The binder covers a largely hydrophobic surface on an AAA family ATPase from Streptococcus, where a helix lies beside an exposed strand edge, with charged side chains around the rim.

Target sequence: MIIWLNGPFGVGKTTLANILHKRIENSYLYDPELLGDFLQHQLPQTVCPEDFQDYSVWRQSTYKILFDLATKTDKIIIIPMTIYKKDYYQEIIQQLIKDKIPLEHYILLADKTTILERLDNRVNEDNIWAKRHLDVCLKAFESYIGSIISVVGKSTVEIMEPF

The starting design is an 80-residue minibinder: MSEADEMLDEGRGAYRRGDDGIYVFLEPDGNYVVVIRLVDRDSDPERPEEFFILGRFPARTPEDREAVREALERWRRYLS

Co-folded model of the target and the binder:
């Protein structure tokens, strides 16, 4: 089963994911930034864009890794990752759901002031990219309401159009 | 009627366990907002108390309401 924590940069996805991992005994915390960082360090920018989500290899690999984790383990997989582009949601989250992977998708909300405050408090990791894209990200999530997908035997799949 | 059903019907329900809590608010436009209060001094010693808006959920159909109810029951287990 996958718990996908989505939402704007700086909304607290990573903080919540870490707390859940401590509290859920049979859980696995997946960090999608590690793959992104690897691709960006290994490859020139003409191959891996500044936003590694724009790189199809990152999206395809993320899907495949999560599929394998969900099918080869009995763990509750926790993934904190912002996905706000419709095509990327379809390639990863929606595809996992179509492949019958039990998945709960939560879009965390916060006001802009709270997000900016959290981003400033993490200066040593510097989220300049996140600050530049904050308004676009907030607008993309403005009308989106998270769908909760049951994991046991029946799923009511409501395909959310996040954008 | 379960505790989750009472929370959804009243639009102001709460589940508390020690310092942690799950709160449901009904917005004027008919959506539920689920807020989670967590205390984790190890993750952020300066701000050990965190509030997360888990999501904004429609409540216009029985299927929408059931999805929120199931999420509340799962989160109660996660926080226990």
């Amino acid at each position: 089963m996958i718990i996908w924590l989505n939402g704007p940069f700086g909304v607290g996805k990573t903080t919540l994911a870490n707390i859940l991992h401590k509290r859920i005994e049979n859980s696995y915390l997946y960090d999608p930034e590690l793959l992104g960082d690897f691709l960006q360090h290994q490859l020139p920018q003409t191959v891996c864009p500044e936003d590694f989500q724009d790189y199809s290899v990152w999206r395809q690999s993320t899907y495949k890794i999560l599929f394998d984790l969900a099918t080869k383990t009995d763990k509750i997989i926790i993934i904190p990752m912002t996905i706000y582009k419709k095509d990327y949601y379809q390639e990863i989250i929606q595809q996992l759901i179509k492949d019958k992977i039990p998945l709960e998708h939560y879009i965390l909300l916060a006001d802009k002031t709270t997000i900016l405050e959290r981003l400033d408090n993490r200066v040593n990791e510097d989220n300049i990219w996140a600050k530049r894209h904050l308004d676009v990200c907030l607008k993309a999530f403005e009308s989106y309401i998270g769908s909760i997908i049951s994991v046991v035997g029946k799923s009511t799949v409501e395909i959310m159009e996040p954008f | 009627m379960s505790e989750a059903d009472e929370m959804l019907d009243e639009g102001r329900g709460a589940y508390r366990r020690g310092d942690d809590g799950i709160y449901v608010f009904l917005e004027p436009d008919g959506n539920y907002v689920v807020v989670i209060r967590l205390v984790d001094r190890d993750s952020d010693p300066e701000r050990p108390e965190e509030f997360f808006i888990l999501g904004r959920f429609p409540a216009r159909t029985p299927e929408d309401r059931e999805a929120v109810r199931e999420a509340l029951e799962r989160w109660r287990r996660y926080l226990s």

Its fourth strand pairs with the target's backbone at Leu109, while its second helix sets Trp75 against the target's Leu16, Leu20 and Tyr106. Every structure and outcome here is a computed prediction, untested by experiment. All replacements are in the binder, and each variant is compared with the incumbent, the best design so far.

## Variant 1

Problem: In which direction does L38A+D42Y+R47N push predicted binding?

Solution: Downward, and no reliable pose emerges. In the incumbent, binder Leu38 rests on target Ile19, whereas binder Asp42 only grazes target Lys22 and binder Arg47 has no lasting partner. Alanine may be too short to cover Ile19, but no replacement is tested alone.

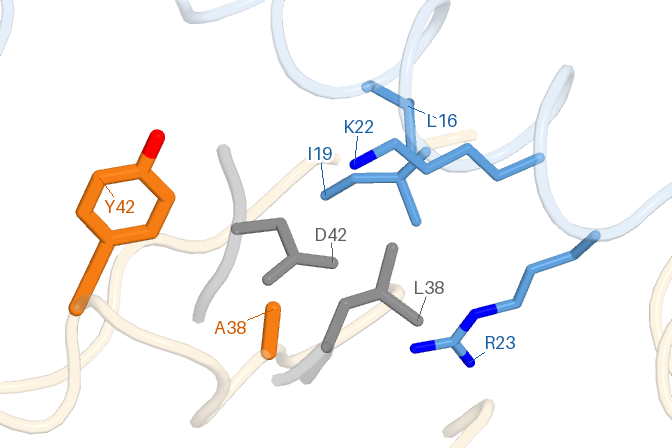
L38A+D42Y overlaid on the incumbent's pose near target Ile19 and Lys22, with old side chains gray, new ones orange and target residues blue. These views use one predicted model apiece and draw its polar contacts as dashes; some don't hold up in repeat predictions, and the text doesn't count them.

## Variant 2

Problem: I22V+R47A+Y78F would impair recognition of the target. True?

Solution: True, the prediction is weaker recognition, with no dependable pose. Of these binder residues, only Tyr78 makes steady contact, against target Ile3 and Ile24. Phenylalanine keeps the ring, so the missing hydroxyl might matter, as might either accompanying change.

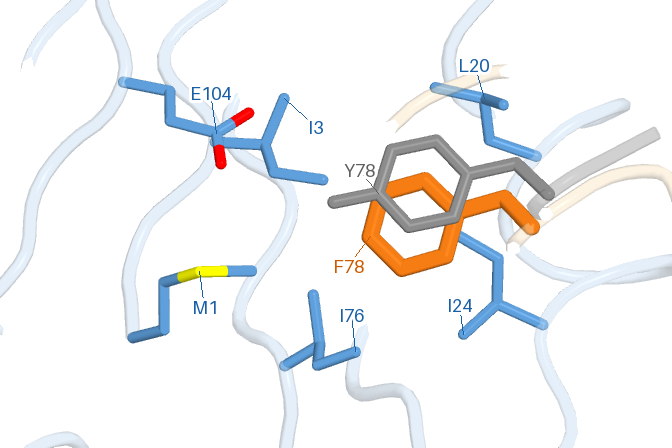
Y78F overlaid on the incumbent's pose near target Ile3, Leu20 and Ile24.

## Variant 3

Problem: Is E70R+A71R affinity-enhancing, affinity-reducing or affinity-neutral?

Solution: Affinity-enhancing, as modelled, and it becomes the incumbent. Binder position 70 has no steady partner before or after, but Arg71 lies against target Tyr106, which alanine scarcely reached. The pose shifts, bringing binder Arg12 onto target Phe163 and binder Tyr23 onto target Met160 and Phe163. Longer reach and added positive charge near target Glu104 may both help.

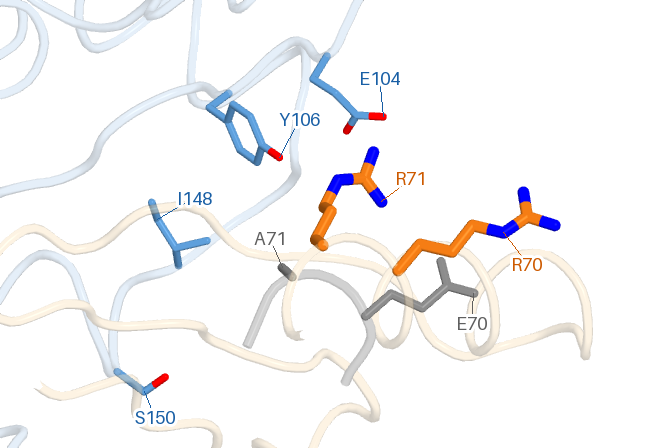
E70R+A71R near target Glu104 and Tyr106.

## Variant 4

Problem: How does F52I+L79F affect the bound state?

Solution: The bound state is predicted to be strongly destabilised, and its pose becomes uncertain. Binder Phe52 covers target Gly12, Thr15, Leu16 and Ile19, while binder Leu79 just brushes target Arg23. Isoleucine probably cannot replace the ring's broad face, though added bulk at 79 may contribute.

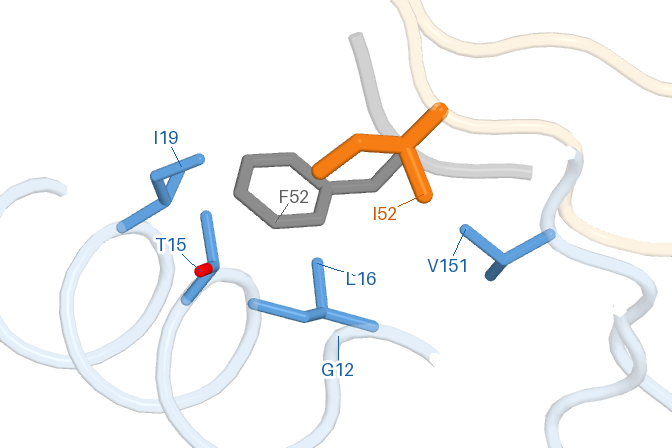
F52I beside target Gly12, Thr15, Leu16 and Ile19.

## Variant 5

Problem: Can R56K out-bind the incumbent?

Solution: No, it is predicted to fall far short, with no trustworthy pose. Binder Arg56 hydrogen-bonds to the backbone of target Ile145 and Ser147 and leans on target Ile148. Lysine preserves the charge, which suggests that arginine's flat guanidinium group, donating several hydrogen bonds at once, is what counts.

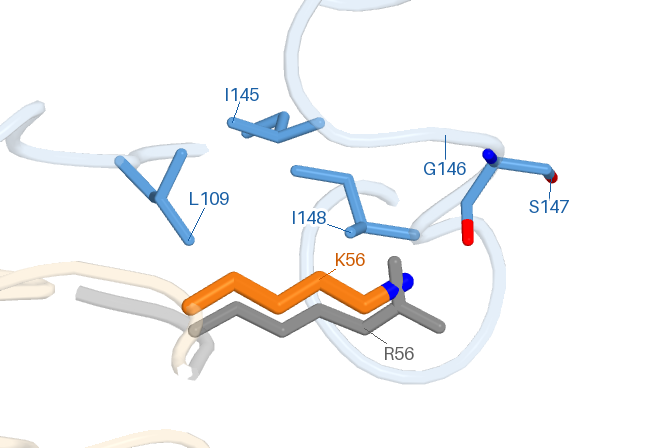
R56K overlaid on the incumbent's pose near target Ile145, Ser147 and Ile148.

## Variant 6

Problem: Is E50N+F52K+Y78F bad news for binding?

Solution: Yes, predicted binding suffers badly, and no clear pose remains. Asparagine cannot keep binder Glu50's salt bridge to target Arg118, and lysine puts a charge where binder Phe52 covers a hydrophobic patch. Binder Tyr78, against target Ile3, Leu20 and Ile24, also loses its hydroxyl. Any of these could be responsible.

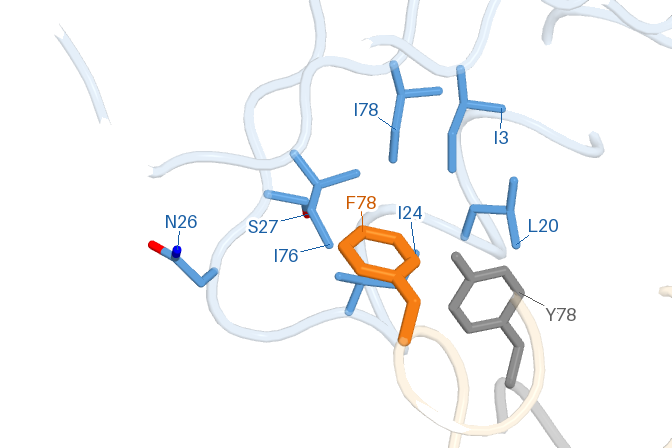
Y78F overlaid on the incumbent's pose beside target Ile3, Leu20 and Ile24.

## Variant 7

Problem: Which way does R74K move predicted binding?

Solution: Sharply downward. Binder Lys74 retains arginine's packing and salt bridge with target Glu104, so local contacts do not explain the drop. The pose shifts, however, and binder Glu27, Val33 and Val35 lose target Ser150, Val151 and Met160, respectively.

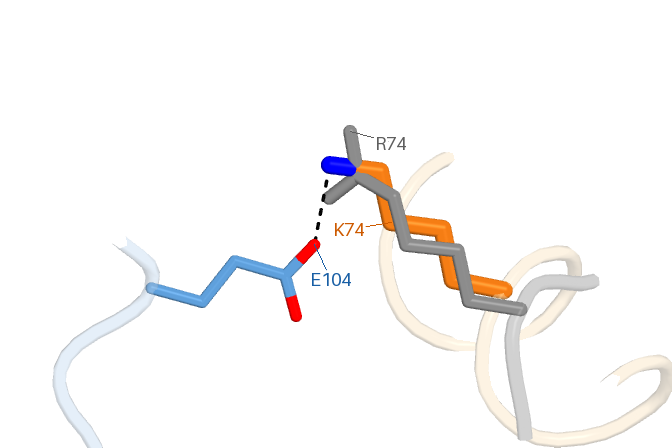
R74K beside target Glu104.

## Variant 8

Problem: R16K would impair recognition of the target. True?

Solution: True, recognition is predicted to be severely impaired, without a credible pose. Binder Arg16 makes only glancing contact with target Phe163, too little to explain so large an effect.

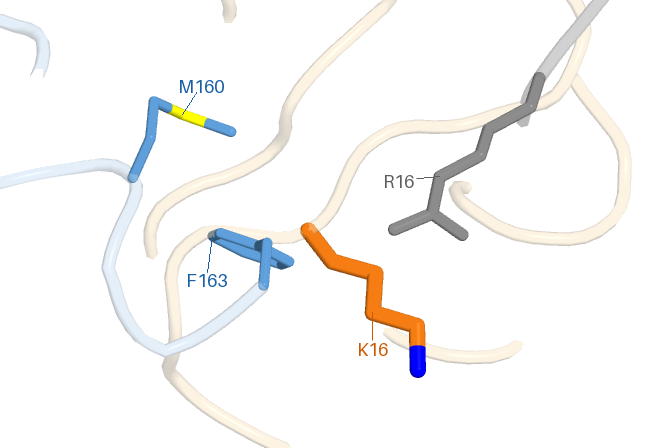
R16K overlaid on the incumbent's pose near target Met160 and Phe163.

## Variant 9

Problem: Does V35W enhance affinity, reduce it or leave it unchanged?

Solution: It enhances computed affinity and becomes the incumbent. Binder Val35 touches target Met160, whereas tryptophan spreads across target Val151, Lys154 and Ile159. Binder Ala14 and Arg16 also settle on target Phe163, and binder Tyr23 on target Ile159. Wider hydrophobic coverage plausibly outweighs losing binder Glu27's hydrogen bond to target Ser150 and binder Ile53's contact with target Ile159.

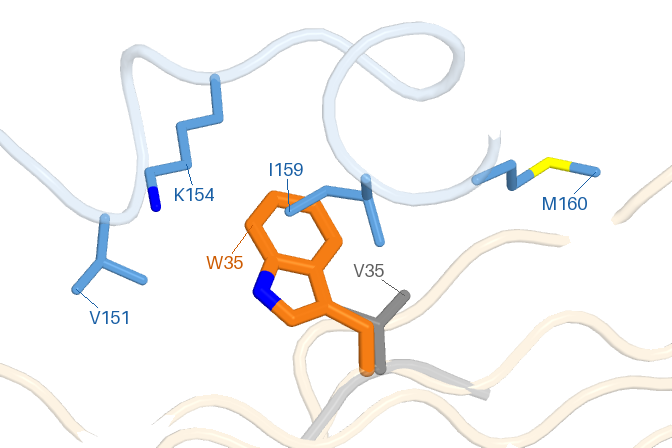
V35W among target Val151, Lys154, Ile159 and Met160.

## Variant 10

Problem: What is the impact of G55F on the bound state?

Solution: The modelled bound state is greatly destabilised. Binder Gly55 hardly meets target Ile107, while phenylalanine reaches target Tyr106 and Ser147. The pose moves: binder Phe51 gains target Thr15, Leu16 and Ile19, but binder Ala14 and Arg16 leave target Phe163. The ring may be too bulky for the earlier arrangement, so new contacts need not mean a better fit.

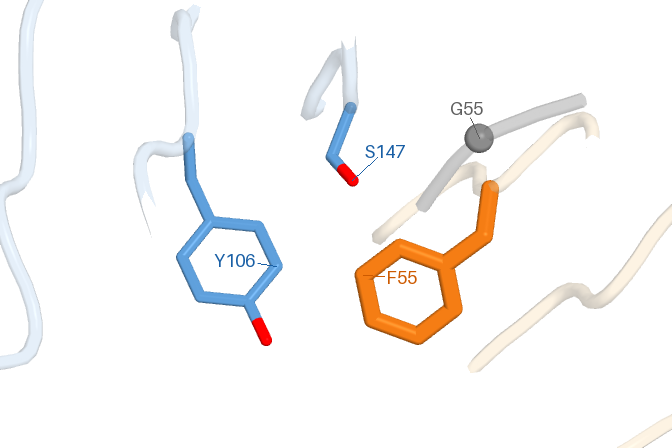
G55F near target Tyr106 and Ser147, with the old binder overlaid on the new pose.

## Variant 11

Problem: Can G21A+Y23F+W35I out-bind the incumbent?

Solution: Yes, by prediction it can, and it takes over. Binder position 21 still has no steady partner. Binder Phe23 keeps target Ile159 and Met160 but trades Phe163 for Thr156, while binder Ile35 keeps target Val151 and trades Lys154 and Ile159 for Ile148.

In the shifted pose, binder Arg12 hydrogen-bonds to the backbone of target Met160 and Phe163, binder Arg16 moves from target Phe163 to Thr156, and binder Ala14 loses its Phe163 contact. Smaller nonpolar side chains may allow a closer fit, but the credit belongs to the trio.

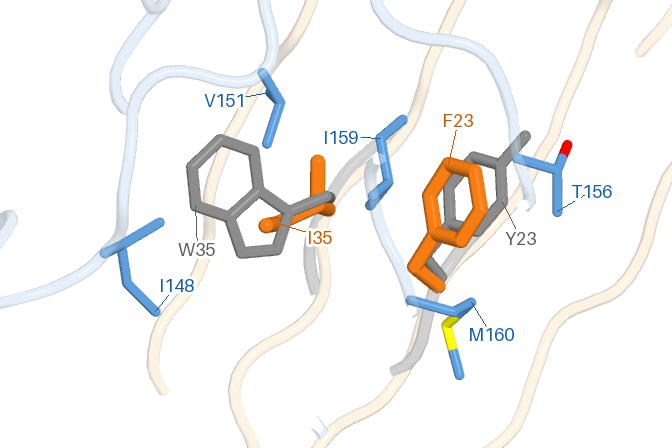
Y23F+W35I among target Ile148, Val151, Thr156, Ile159 and Met160, with the old binder overlaid on the new pose.

## Variant 12

Problem: Does F52L+R56Y spell trouble for binding?

Solution: Yes, predicted binding drops steeply, and no convincing pose survives. In the incumbent, binder Phe52 now pairs its backbone with target Leu109 and nestles against that residue, Val151 and Val152. Binder Arg56 packs and hydrogen-bonds with target Tyr144. Leucine offers less surface and tyrosine lacks the guanidinium group, so either could be costly.

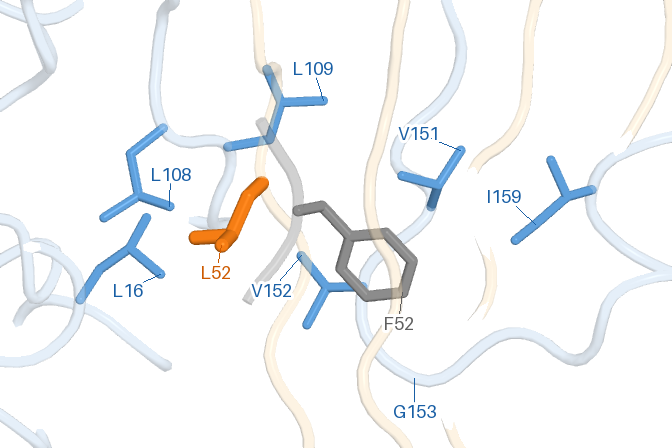
F52L overlaid on the incumbent's pose near target Leu109, Val151 and Val152.

## Variant 13

Problem: In which direction does E50R push predicted binding?

Solution: Far downward. Binder Glu50 hydrogen-bonds through its backbone to target Arg118, whereas arginine lies on target Ile19, possibly repelled by Arg118's like charge. The pose shifts and some starting contacts return, including binder Phe52 on target Gly12. However, binder Arg12 loses its bonds to target Met160 and Phe163, and binder Arg16 leaves target Thr156.

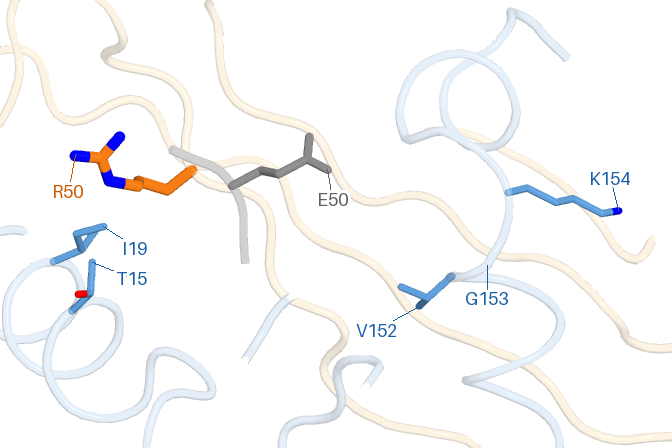
E50R near target Thr15 and Ile19.

## Variant 14

Problem: D20P+R74N+L79A would impair recognition of the target. True?

Solution: True, modelled recognition is badly impaired, and the pose is unresolved. Neutral replacements cannot keep the salt bridges from binder Asp20 to target Arg23 or from binder Arg74 to target Glu104, and proline may also distort its strand. Binder Leu79 only skims target Arg23, making it a less obvious cause.

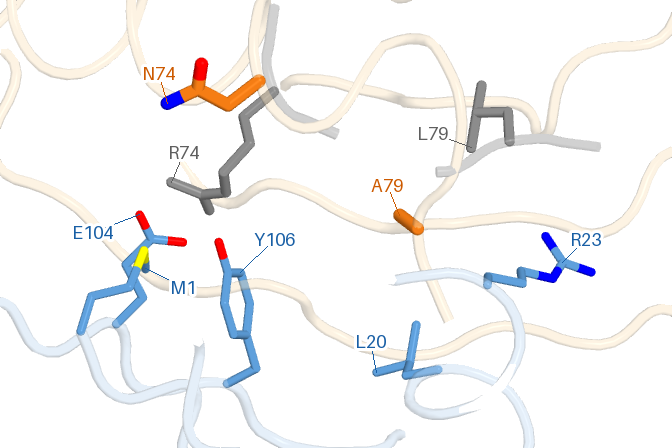
R74N+L79A overlaid on the incumbent's pose near target Arg23 and Glu104.

## Variant 15

Problem: Is F52M+L54R+S80A affinity-enhancing, affinity-reducing or affinity-neutral?

Solution: Strongly affinity-reducing, as computed. Binder Phe52 and Leu54 pair with the backbone of target Leu109 and Ile107, with Leu54 also covering target Leu109, Tyr144 and Ile148. Neither Met52 nor Arg54 holds a steady contact, while binder position 80 remains marginal. The pose shifts, and binder Arg12 and Arg16 lose contacts too. Putting a charge in this hydrophobic seam is a plausible but unisolated cause.

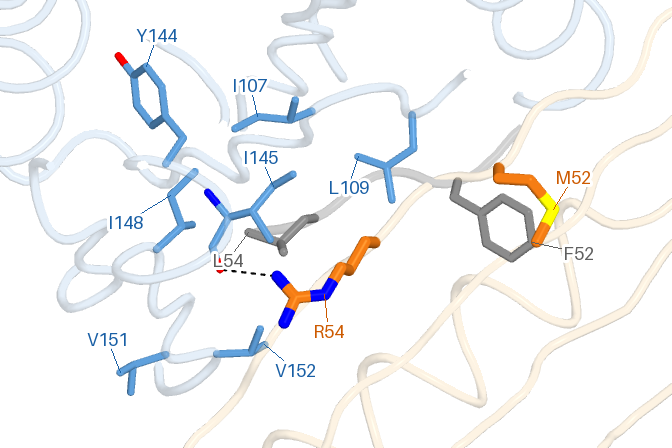
F52M+L54R near target Ile107, Leu109, Tyr144 and Val151.

## What the target asks of a binder

The best design is variant 11, which carries G21A+Y23F+V35I+E70R+A71R relative to the start. It is predicted to bind far better than the starting design, with a confidently modelled interface.

Final sequence: MSEADEMLDEGRGAYRRGDDAIFVFLEPDGNYVVIIRLVDRDSDPERPEEFFILGRFPARTPEDREAVRRRLERWRRYLS

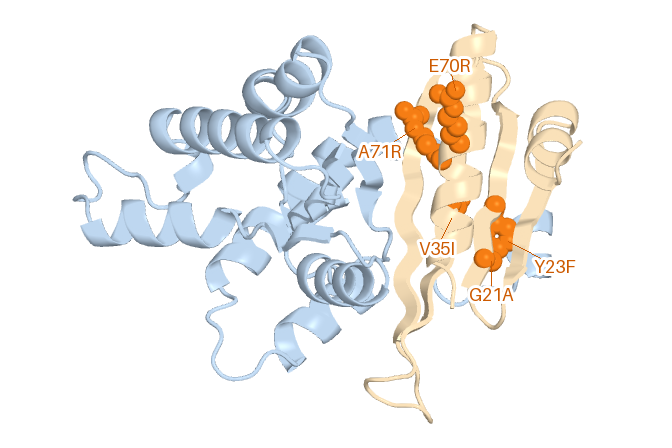
The final complex, with the target pale blue, the binder pale orange and side chains that differ from the start as orange spheres.

The predictions favor a hydrophobic binder strand paired with target Ile107 and Leu109. Binder Phe52 and Leu54 supply that pairing, and binder Phe51 covers target Thr15, Leu16 and Ile19. On one flank, nonpolar binder residues Phe23, Phe25 and Ile35 cover the target from Ile148 to Phe163. On the other, binder Trp75 meets target Leu20 and Tyr106, and binder Tyr78 meets target Ile24.

At the rim, the predictions favor complementary charges: binder Arg71 and Arg74 at target Glu104, binder Asp20 at target Arg23, and binder Glu49 at target Arg118. Binder Arg12 and Arg56 add hydrogen bonds to the target's backbone.

Single replacements argue against lysine at binder positions 16, 56 and 74, arginine at 50 and a bulky ring at 55. Every variant that replaces binder Phe52 or Tyr78 also fares worse, although always alongside other changes, so the predictions favor keeping both, with less certainty.